The starting design is a nanobody (VHH) modelled against the helices of a winged helix-turn-helix transcriptional regulator from an unclassified Mesorhizobium.

Target: MLPCRICGRSTVVALAEEDRSEKLPSYAASAAGLLAAMGNEKRLLSLFIMAKGEIRVRDLAFRVGLSQPALSQHLVMLRKFDLVAKRRERNTTFYSCTDRALKLIQLLERWVENDMLSDLNP

Starting nanobody: EVQLVESGGGLVQAGGSLGLSCSASGLDINLSIMGWYRQAPGKQREFVARITMFDRITYADTVKGRFTISRDNAKNTVYLQMNSLKPEDTAVYYCSSLDYRLREYWGQGTLVTVSS

Predicted starting complex, target first:
């Protein structure tokens, strides 16, 4: 596959090929997972709400129209990809967006804004 | 159910000012892209102003420096302050919203007439 292997290199070339193959599917799978974590209506709404300020789990569940157990499952997914942060104060748990989530949300908003401007200002 | 209700339209002389309001219910304007559009008789609807959930503001070139979009999240209301009005600004002005589902919602419009 890689023409540089025609130089008659040792089996180290085979290791490099294996390494690239494993890392490529892993990177693609990780990126696909991140997109899937954001590609849910309730998770996306939760992120937008948390982007405006930290919020208690109970209050977030109410605003997105979920039970607290159902919201907790979504928060586990979001935490897996470093999109939310948890902070405890006494007996209350607060959630907020990470810097990663804020950047992704703002990028998404700019893409939508640009499409609206392009579509309506021919 | 989402409702956007515009108010503040009317008749004004050229060079005058007018403020429009858009009261939203069934959605949170702080989580939406809000905009103003207008349609003059016999013409296509055109973009006027937009404010994003992170307060990025965009104006059509024809209104820059004369119009100001703003919002009051506590009142769930978006405003369009129109100054230095020209007869060319005569139109029905529509409030719009784009929520996180990319659903567009529109108000019924408010008529603004600028006489010379």
């Amino acid at each position: 596959m890689l023409p540089c292997r025609i130089c008659g290199r040792s089996t180290v070339v085979a290791l490099a090929e294996e390494d690239r193959s494993e890392k490529l599917p892993s990177y693609a799978a990780s990126a696909a997972g991140l997109l899937a974590a954001m590609g849910n209506e309730k998770r996306l709404l939760s992120l937008f709400i948390m982007a405006k300020g930290e919020i208690r789990v109970r209050d977030l569940a109410f605003r997105v129209g979920l039970s607290q157990p159902a919201l907790s499952q979504h928060l586990v997914m979001l935490r897996k990809f470093d999109l939310v942060a948890k902070r405890r104060e006494r007996n209350t748990t607060f959630y907020s967006c990470t810097d990663r989530a804020l950047k992704l949300i703002q990028l998404l908003e700019r893409w939508v804004e640009n499409d609206m401007l392009s579509d309506l200002n021919p | 159910e989402v409702q956007l209700v515009e108010s503040g339209g009317g008749l004004v002389q050229a060079g005058g000012s007018l403020g429009l309001s858009c009261s939203a219910s069934g959605l949170d304007i702080n989580l939406s892209i809000m905009g103003w559009y207008r349609q003059a008789p016999g013409k296509q609807r055109e973009f006027v102003a937009r404010i994003t959930m992170f307060d990025r503001i965009t104006y059509a070139d024809t209104v820059k420096g004369r119009f100001t979009i703003s919002r009051d999240n506590a009142k769930n209301t978006v405003y369009l302050q129109m100054n230095s009005l020209k007869p060319e600004d005569t139109a029905v002005y529509y409030c719009s919203s784009l929520d996180y589902r990319l659903r567009e919602y529109w108000g019924q419009g408010t008529l603004v007439t600028v006489s010379s």

Numbering is sequential along each chain, not by an antibody scheme. Every structure and binding outcome here is computed rather than measured.

The binder's CDR1 lies against target Phe48, Ile49, Lys52 and Arg63. CDR2 faces target Ile105 and the acidic Glu109 and Glu113, while CDR3 reaches target Glu41, Leu45, Val112 and Met116. Each variant is compared with the parent sequence, the best design so far.

If I introduce Thr52Tyr and Phe54Arg, does binding go down?

Prediction: Yes, it drops. In the parent's CDR2, Thr52 hydrogen-bonds to target Glu109, and Phe54 rests against target Ala51 and Ile105. The variant cannot be placed reliably, so crowding by tyrosine or a charge on a nonpolar patch are only possible causes. The parent stays.

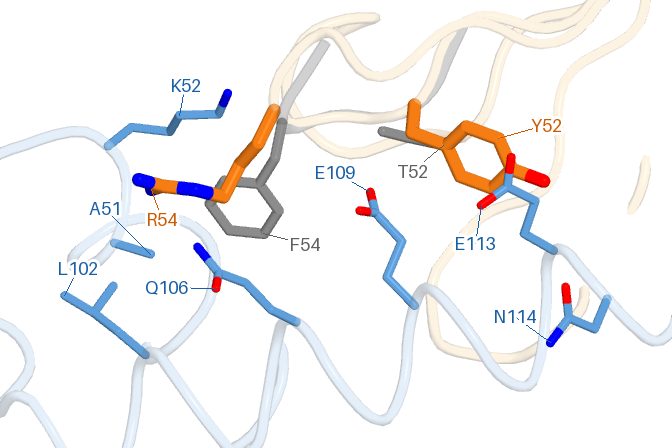
Phe54Arg and Thr52Tyr, overlaid on the earlier pose near target Ala51, Glu109 and Glu113, with old side chains gray, new ones orange and target residues blue. Throughout, dashed lines are the polar contacts of just the one model drawn; the discussion ignores those that don't recur across predictions.

Can I order Tyr100Phe with Glu104Phe without worrying about losing binding?

Prediction: Yes, binding should improve. In CDR3, Phe100 gives up tyrosine's hydrogen bond to target Glu41 but still lies against Glu41, Leu45 and Phe48. Glu104 had no lasting contact, whereas Phe104 meets target Leu117 and Leu120. Covering those leucines plausibly helps, though neither mutation is tested alone. Both enter the parent sequence.

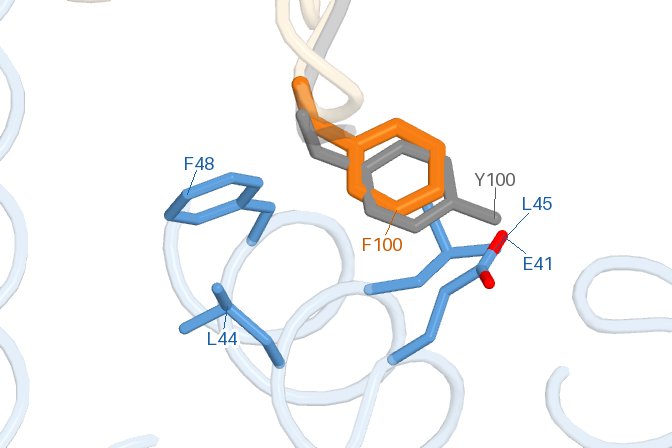
Tyr100Phe beside target Glu41, Leu45 and Phe48.

How does Phe54Leu affect the binder's affinity for the target?

Prediction: There is no discernible effect. This CDR2 residue trades target Ala51 for Phe48, keeps Ile105, Gln106 and Glu109, and adds a backbone hydrogen bond to Glu109. The patch apparently does not require a ring. The parent is unchanged.

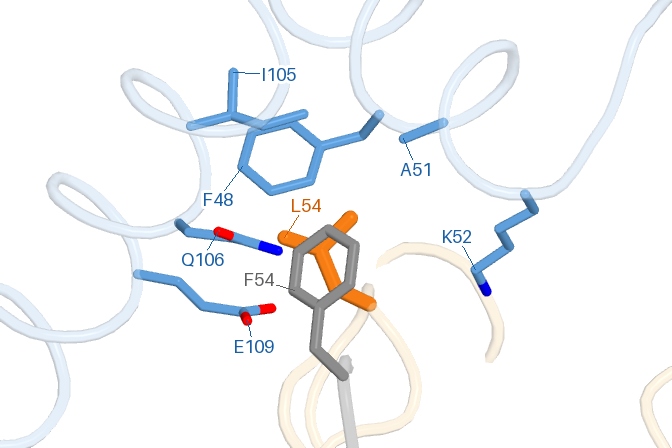
Phe54Leu among target Phe48, Ala51, Ile105 and Glu109.

What happens to affinity when Leu98Tyr is introduced?

Prediction: Affinity holds steady. Leu98 in CDR3 touches target Val112 and Leu117. Tyrosine spans target Val112 and Met116 and hydrogen-bonds to Asp115 and Asp119. The binder also shifts, losing contacts with target Ile49 and Glu113, which may cancel the gain. The mutation is not adopted here.

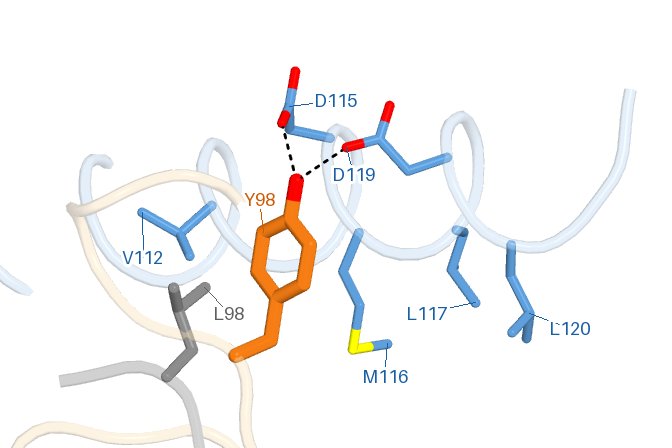
Leu98Tyr near target Val112, Asp115, Met116 and Asp119.

If I introduce Phe54Tyr and Arg101Lys, does binding go down?

Prediction: Yes, it drops. Tyr54 adds a hydrogen bond to the backbone of target Phe48 but leaves Gln106. In CDR3, Lys101 preserves arginine's salt bridge to target Glu41. These contacts do not explain the loss, and the parent stays.

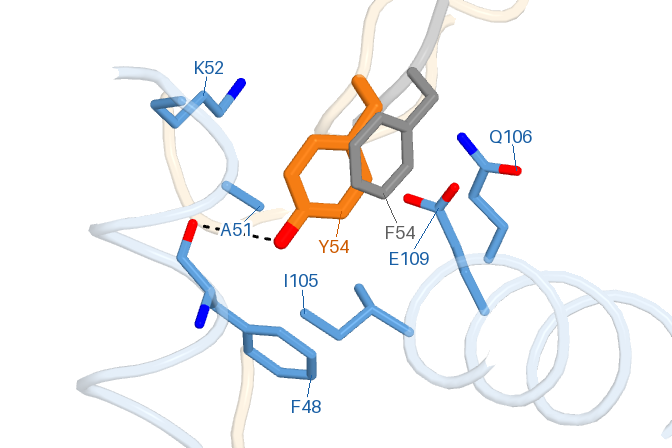
Phe54Tyr near target Phe48, Ala51, Lys52 and Ile105.

Can I order Phe54Leu with Arg56Ile without risking binding?

Prediction: No, binding likely drops sharply. No dependable pose emerges. Since Phe54Leu alone is neutral, suspicion falls on Arg56Ile, which removes a CDR2 salt bridge to target Glu113 and puts a nonpolar group beside an acidic surface. The parent is kept.

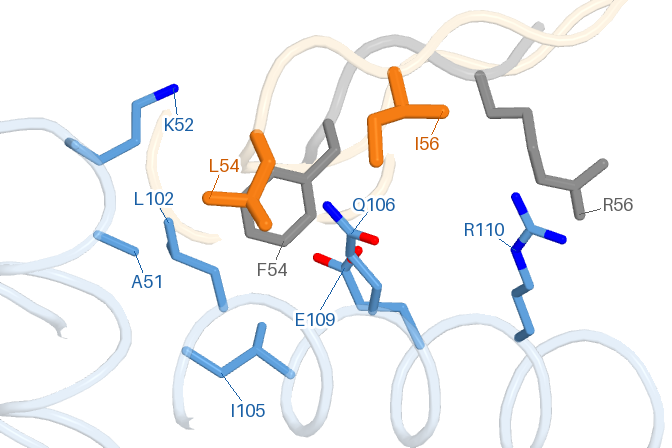
Phe54Leu and Arg56Ile with target Ile105, Glu109 and Arg110.

How do Asn30Asp, Phe54Leu and Leu98Tyr together affect affinity?

Prediction: Affinity increases. Asn30 in CDR1 hydrogen-bonds to target Lys52; in a shifted pose, Asp30 forms salt bridges with both Lys52 and Arg63, although binder Asp28 loses its own bridge to Arg63. Leu54 and Tyr98 repeat the contacts they make singly. Each was neutral alone, so the gain may come from the new charge or from the combination. All three join the parent sequence.

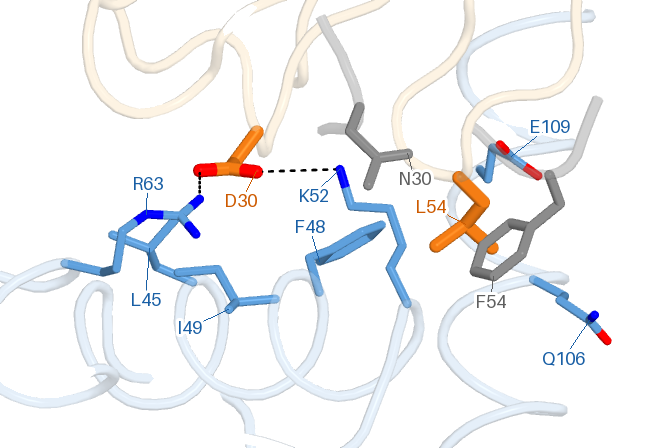
Phe54Leu and Asn30Asp with target Phe48, Lys52, Arg63 and Glu109.

What happens to affinity when Arg56Ser, Arg103Tyr and Phe104Ser are introduced?

Prediction: Affinity falls steeply. The binder moves, and none of the new residues holds a contact. Arg56's salt bridges to target Glu109 and Glu113 disappear, as does Phe104's packing against target Met116, Asp119 and Leu120. These losses probably matter more than that of CDR3's Arg103, which only grazed target Asp119. The parent stays.

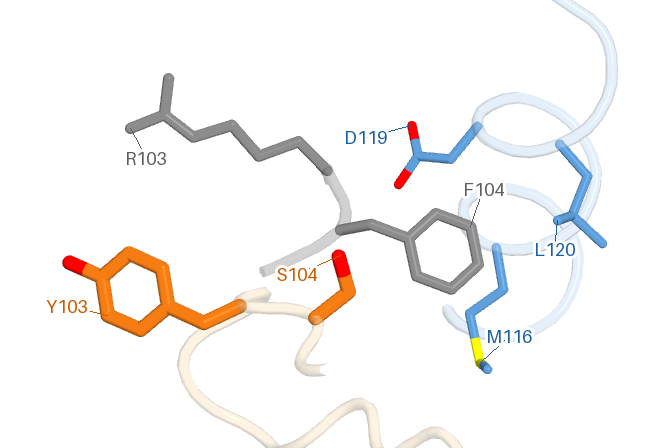
Phe104Ser and Arg103Tyr near target Met116, Asp119 and Leu120.

If I introduce Phe100Tyr, Leu102Ser and Phe104Asp, does binding go down?

Prediction: Yes, it drops sharply. Tyr100 regains the hydrogen bond to target Glu41 but leaves Phe48, Leu108 and Val112. Ser102 loses leucine's contact with target Asp115, and Asp104 abandons target Met116 and Leu120. CDR3 thus sheds much nonpolar contact, a likely cause, and the new acid may be repelled by target Asp119. Nothing carries forward.

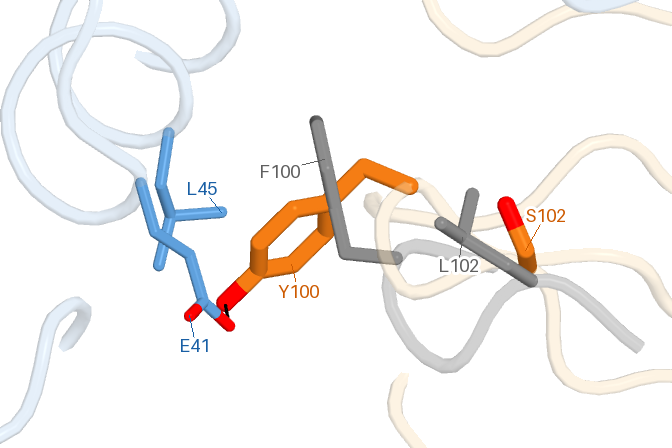
Phe100Tyr and Leu102Ser, with the old binder overlaid on the new pose and target Glu41 and Leu45 drawn.

Can I order Tyr98Arg with Arg103Ser without worrying about losing binding?

Prediction: No, binding likely drops. Arginine might seem suited to target Asp115 and Asp119, but Arg98 only brushes Val112, forfeiting tyrosine's packing and hydrogen bonds. Ser103 loses just a glancing contact, making position 98 the likelier cause. The parent is kept.

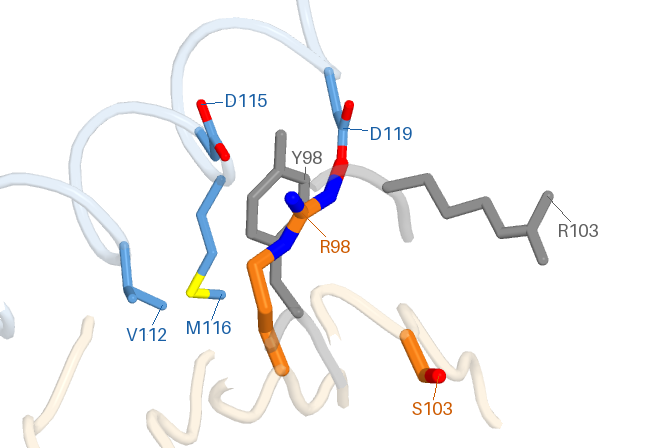
Tyr98Arg and Arg103Ser near target Val112, Asp115, Met116 and Asp119.

What is the effect of Leu31Arg, Leu54Ile and Asp55Arg on affinity?

Prediction: Affinity decreases greatly. In the parent, CDR1's Leu31 sits against target Leu44, Leu45 and Phe48, Leu54 against target Phe48 and Ile105, and CDR2's Asp55 pairs with target Lys52. The variant has no trustworthy pose. Adding positive charges near target Lys52 and a nonpolar patch is a plausible but unproven cause. The parent stays.

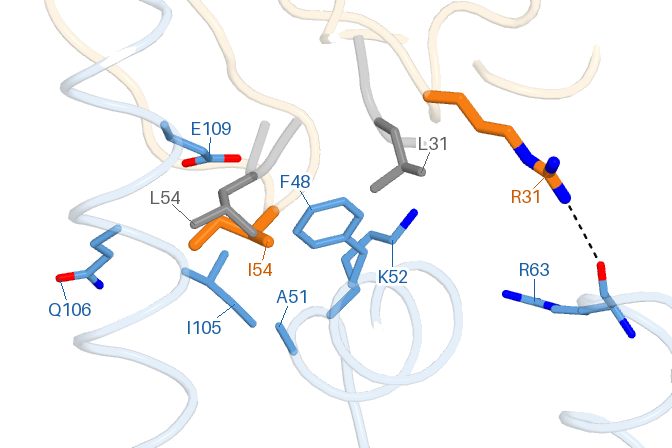
Leu54Ile and Leu31Arg with target Phe48, Lys52, Arg63 and Ile105.

What happens to affinity when Leu102Gly is introduced?

Prediction: Affinity rises. Leu102 lies against target Asp115, whereas glycine merely skims Asp119. Elsewhere, binder Asp28 regains target Arg63 and binder Arg50 packs against target Glu113, while binder Asp30 loses target Lys52. The contacts give no clear reason; perhaps glycine lets CDR3 settle more comfortably. This variant becomes the parent sequence.

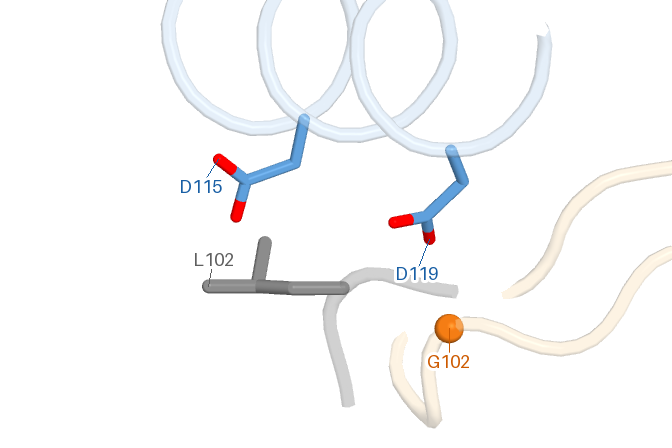
Leu102Gly near target Asp115 and Asp119.

If I introduce Met53Trp and Arg56His, does binding go down?

Prediction: Yes, it drops sharply. In CDR2, Trp53 keeps methionine's contacts with target Phe48, Glu109 and Val112 but loses a backbone hydrogen bond to Glu109. His56 exchanges the salt bridges to target Glu109 and Glu113 for a hydrogen bond to Arg110. Lost charge pairing fits the other results at position 56, though tryptophan's bulk may contribute. The parent stays.

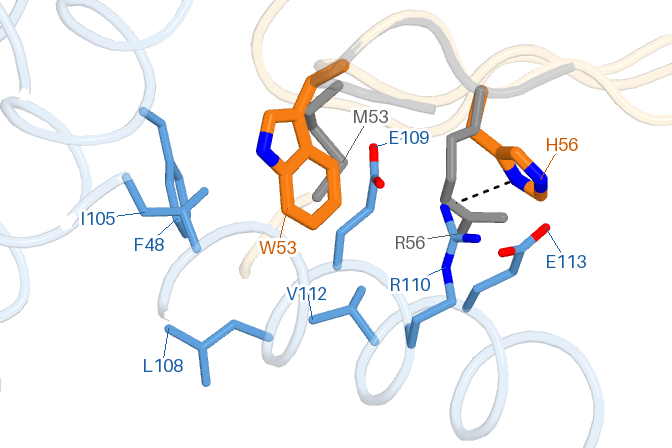
Met53Trp and Arg56His with target Phe48, Glu109, Arg110 and Glu113.

Can I order Arg50Gly, Leu54Gln and Phe100Leu without risking binding?

Prediction: No, binding likely falls a long way. Gly50 in CDR2 loses arginine's salt bridge to target Glu113 and its packing against Met116. As the binder shifts, Gln54 leaves target Phe48 and Ile105 to hydrogen-bond with Gln106, Glu109 and Arg110. Leu100 keeps phenylalanine's partners. The new hydrogen bonds apparently cannot repay the losses, and the parent is kept.

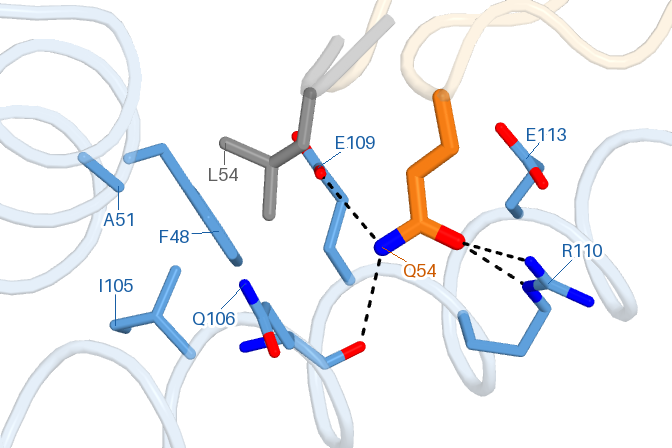
Leu54Gln near target Phe48, Ile105, Gln106, Glu109 and Arg110.

How do Asp28Asn, Leu31Gly and Phe104Met affect affinity?

Prediction: There is no discernible effect. In CDR1, Asn28 replaces the salt bridge to target Arg63 with a hydrogen bond to its backbone, and Gly31 gives up target Ile49. Met104 covers target Met116 and Leu120 as phenylalanine does. These positions seem to allow some latitude, unless the effects offset one another. The parent is unchanged.

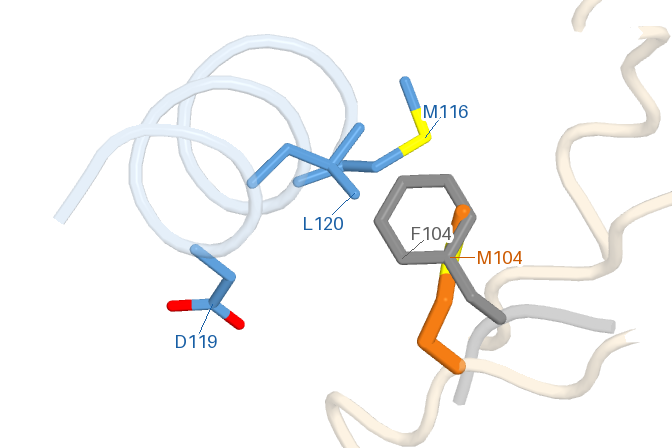
Phe104Met against target Met116, Asp119 and Leu120.

What happens to affinity when Ile33Val, Tyr98Lys and Phe100Leu are introduced?

Prediction: Affinity falls steeply. Val33 in CDR1 keeps target Met116 but loses Val112 and Glu113. Lys98 forms a salt bridge with target Asp119 yet leaves Val112 and Asp115, and Leu100 retains only target Phe48. All three withdraw from target Val112, suggesting that covering it matters more than the new charge pair. The parent stays.

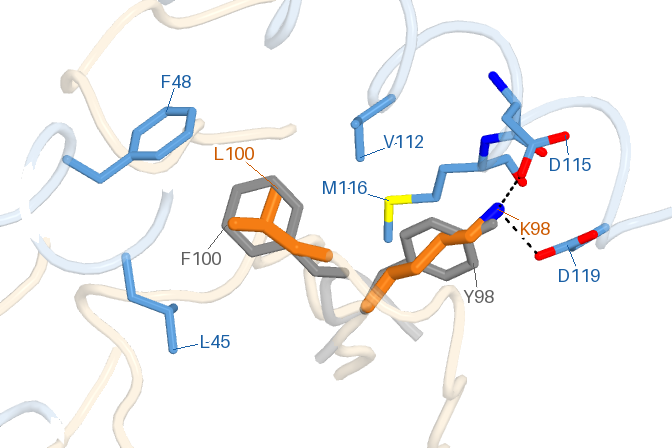
Tyr98Lys and Phe100Leu with target Phe48, Val112, Met116 and Asp119.

If I introduce Thr58Ile, does binding go down?

Prediction: No, it holds steady. Either side chain at this CDR2 position only grazes target Glu113, probably too lightly to matter. The mutation is not kept.

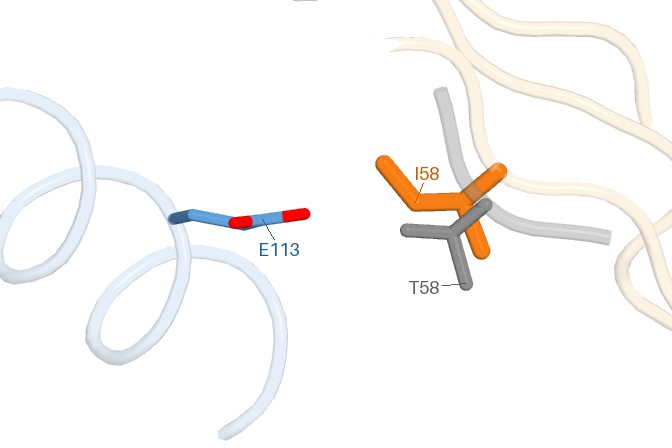
Thr58Ile beside target Glu113.

Can I order Asp30Ile without worrying about losing binding?

Prediction: No, binding likely drops. Ile30 rests against target Leu45 and Ile49 but cannot make aspartate's salt bridge to Arg63, and binder Asp28 loses its bridge there too. Charge pairing seems worth more here than extra nonpolar contact. The parent stays.

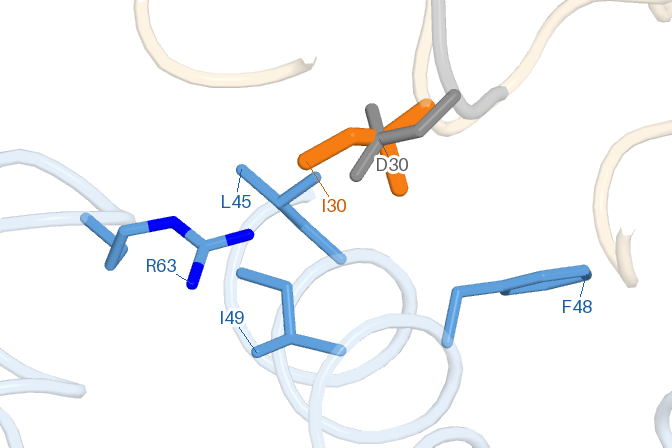
Asp30Ile, with the old binder overlaid on the new pose, near target Leu45, Ile49 and Arg63.

The best design overall carries Asn30Asp, Phe54Leu, Leu98Tyr, Tyr100Phe, Leu102Gly and Glu104Phe. It is predicted to bind far better than the starting nanobody, with a confidently modelled interface.

Final nanobody: EVQLVESGGGLVQAGGSLGLSCSASGLDIDLSIMGWYRQAPGKQREFVARITMLDRITYADTVKGRFTISRDNAKNTVYLQMNSLKPEDTAVYYCSSYDFRGRFYWGQGTLVTVSS

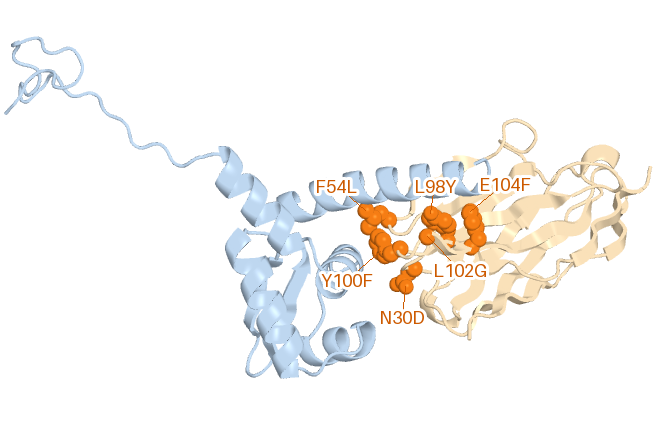
The final complex, with the target pale blue, the binder pale orange and side chains that differ from the start as orange spheres.

The predictions favor a binder that covers this target's nonpolar surface and pairs with the charges around it. Binder Ile33, Met53, Tyr98 and Phe100 surround target Val112, with Tyr98 also hydrogen-bonding to target Asp119. Binder position 54 suits leucine or phenylalanine against target Ile105, and position 104 suits a large nonpolar side chain, phenylalanine or methionine, over target Met116 and Leu120. Glycine is preferred to leucine at binder position 102.

Among the charges, the predictions favor binder Asp30 facing target Arg63, and binder Arg50 and Arg56 facing the acidic patch of target Glu109 and Glu113. Binder Thr52 and Arg101 remain throughout, engaging target Glu109 and Glu41 respectively. Although most evidence comes from combined mutations, the models argue against replacing Arg56, making position 30 nonpolar, putting a positive charge at 98, or placing polar side chains at 54 or 104.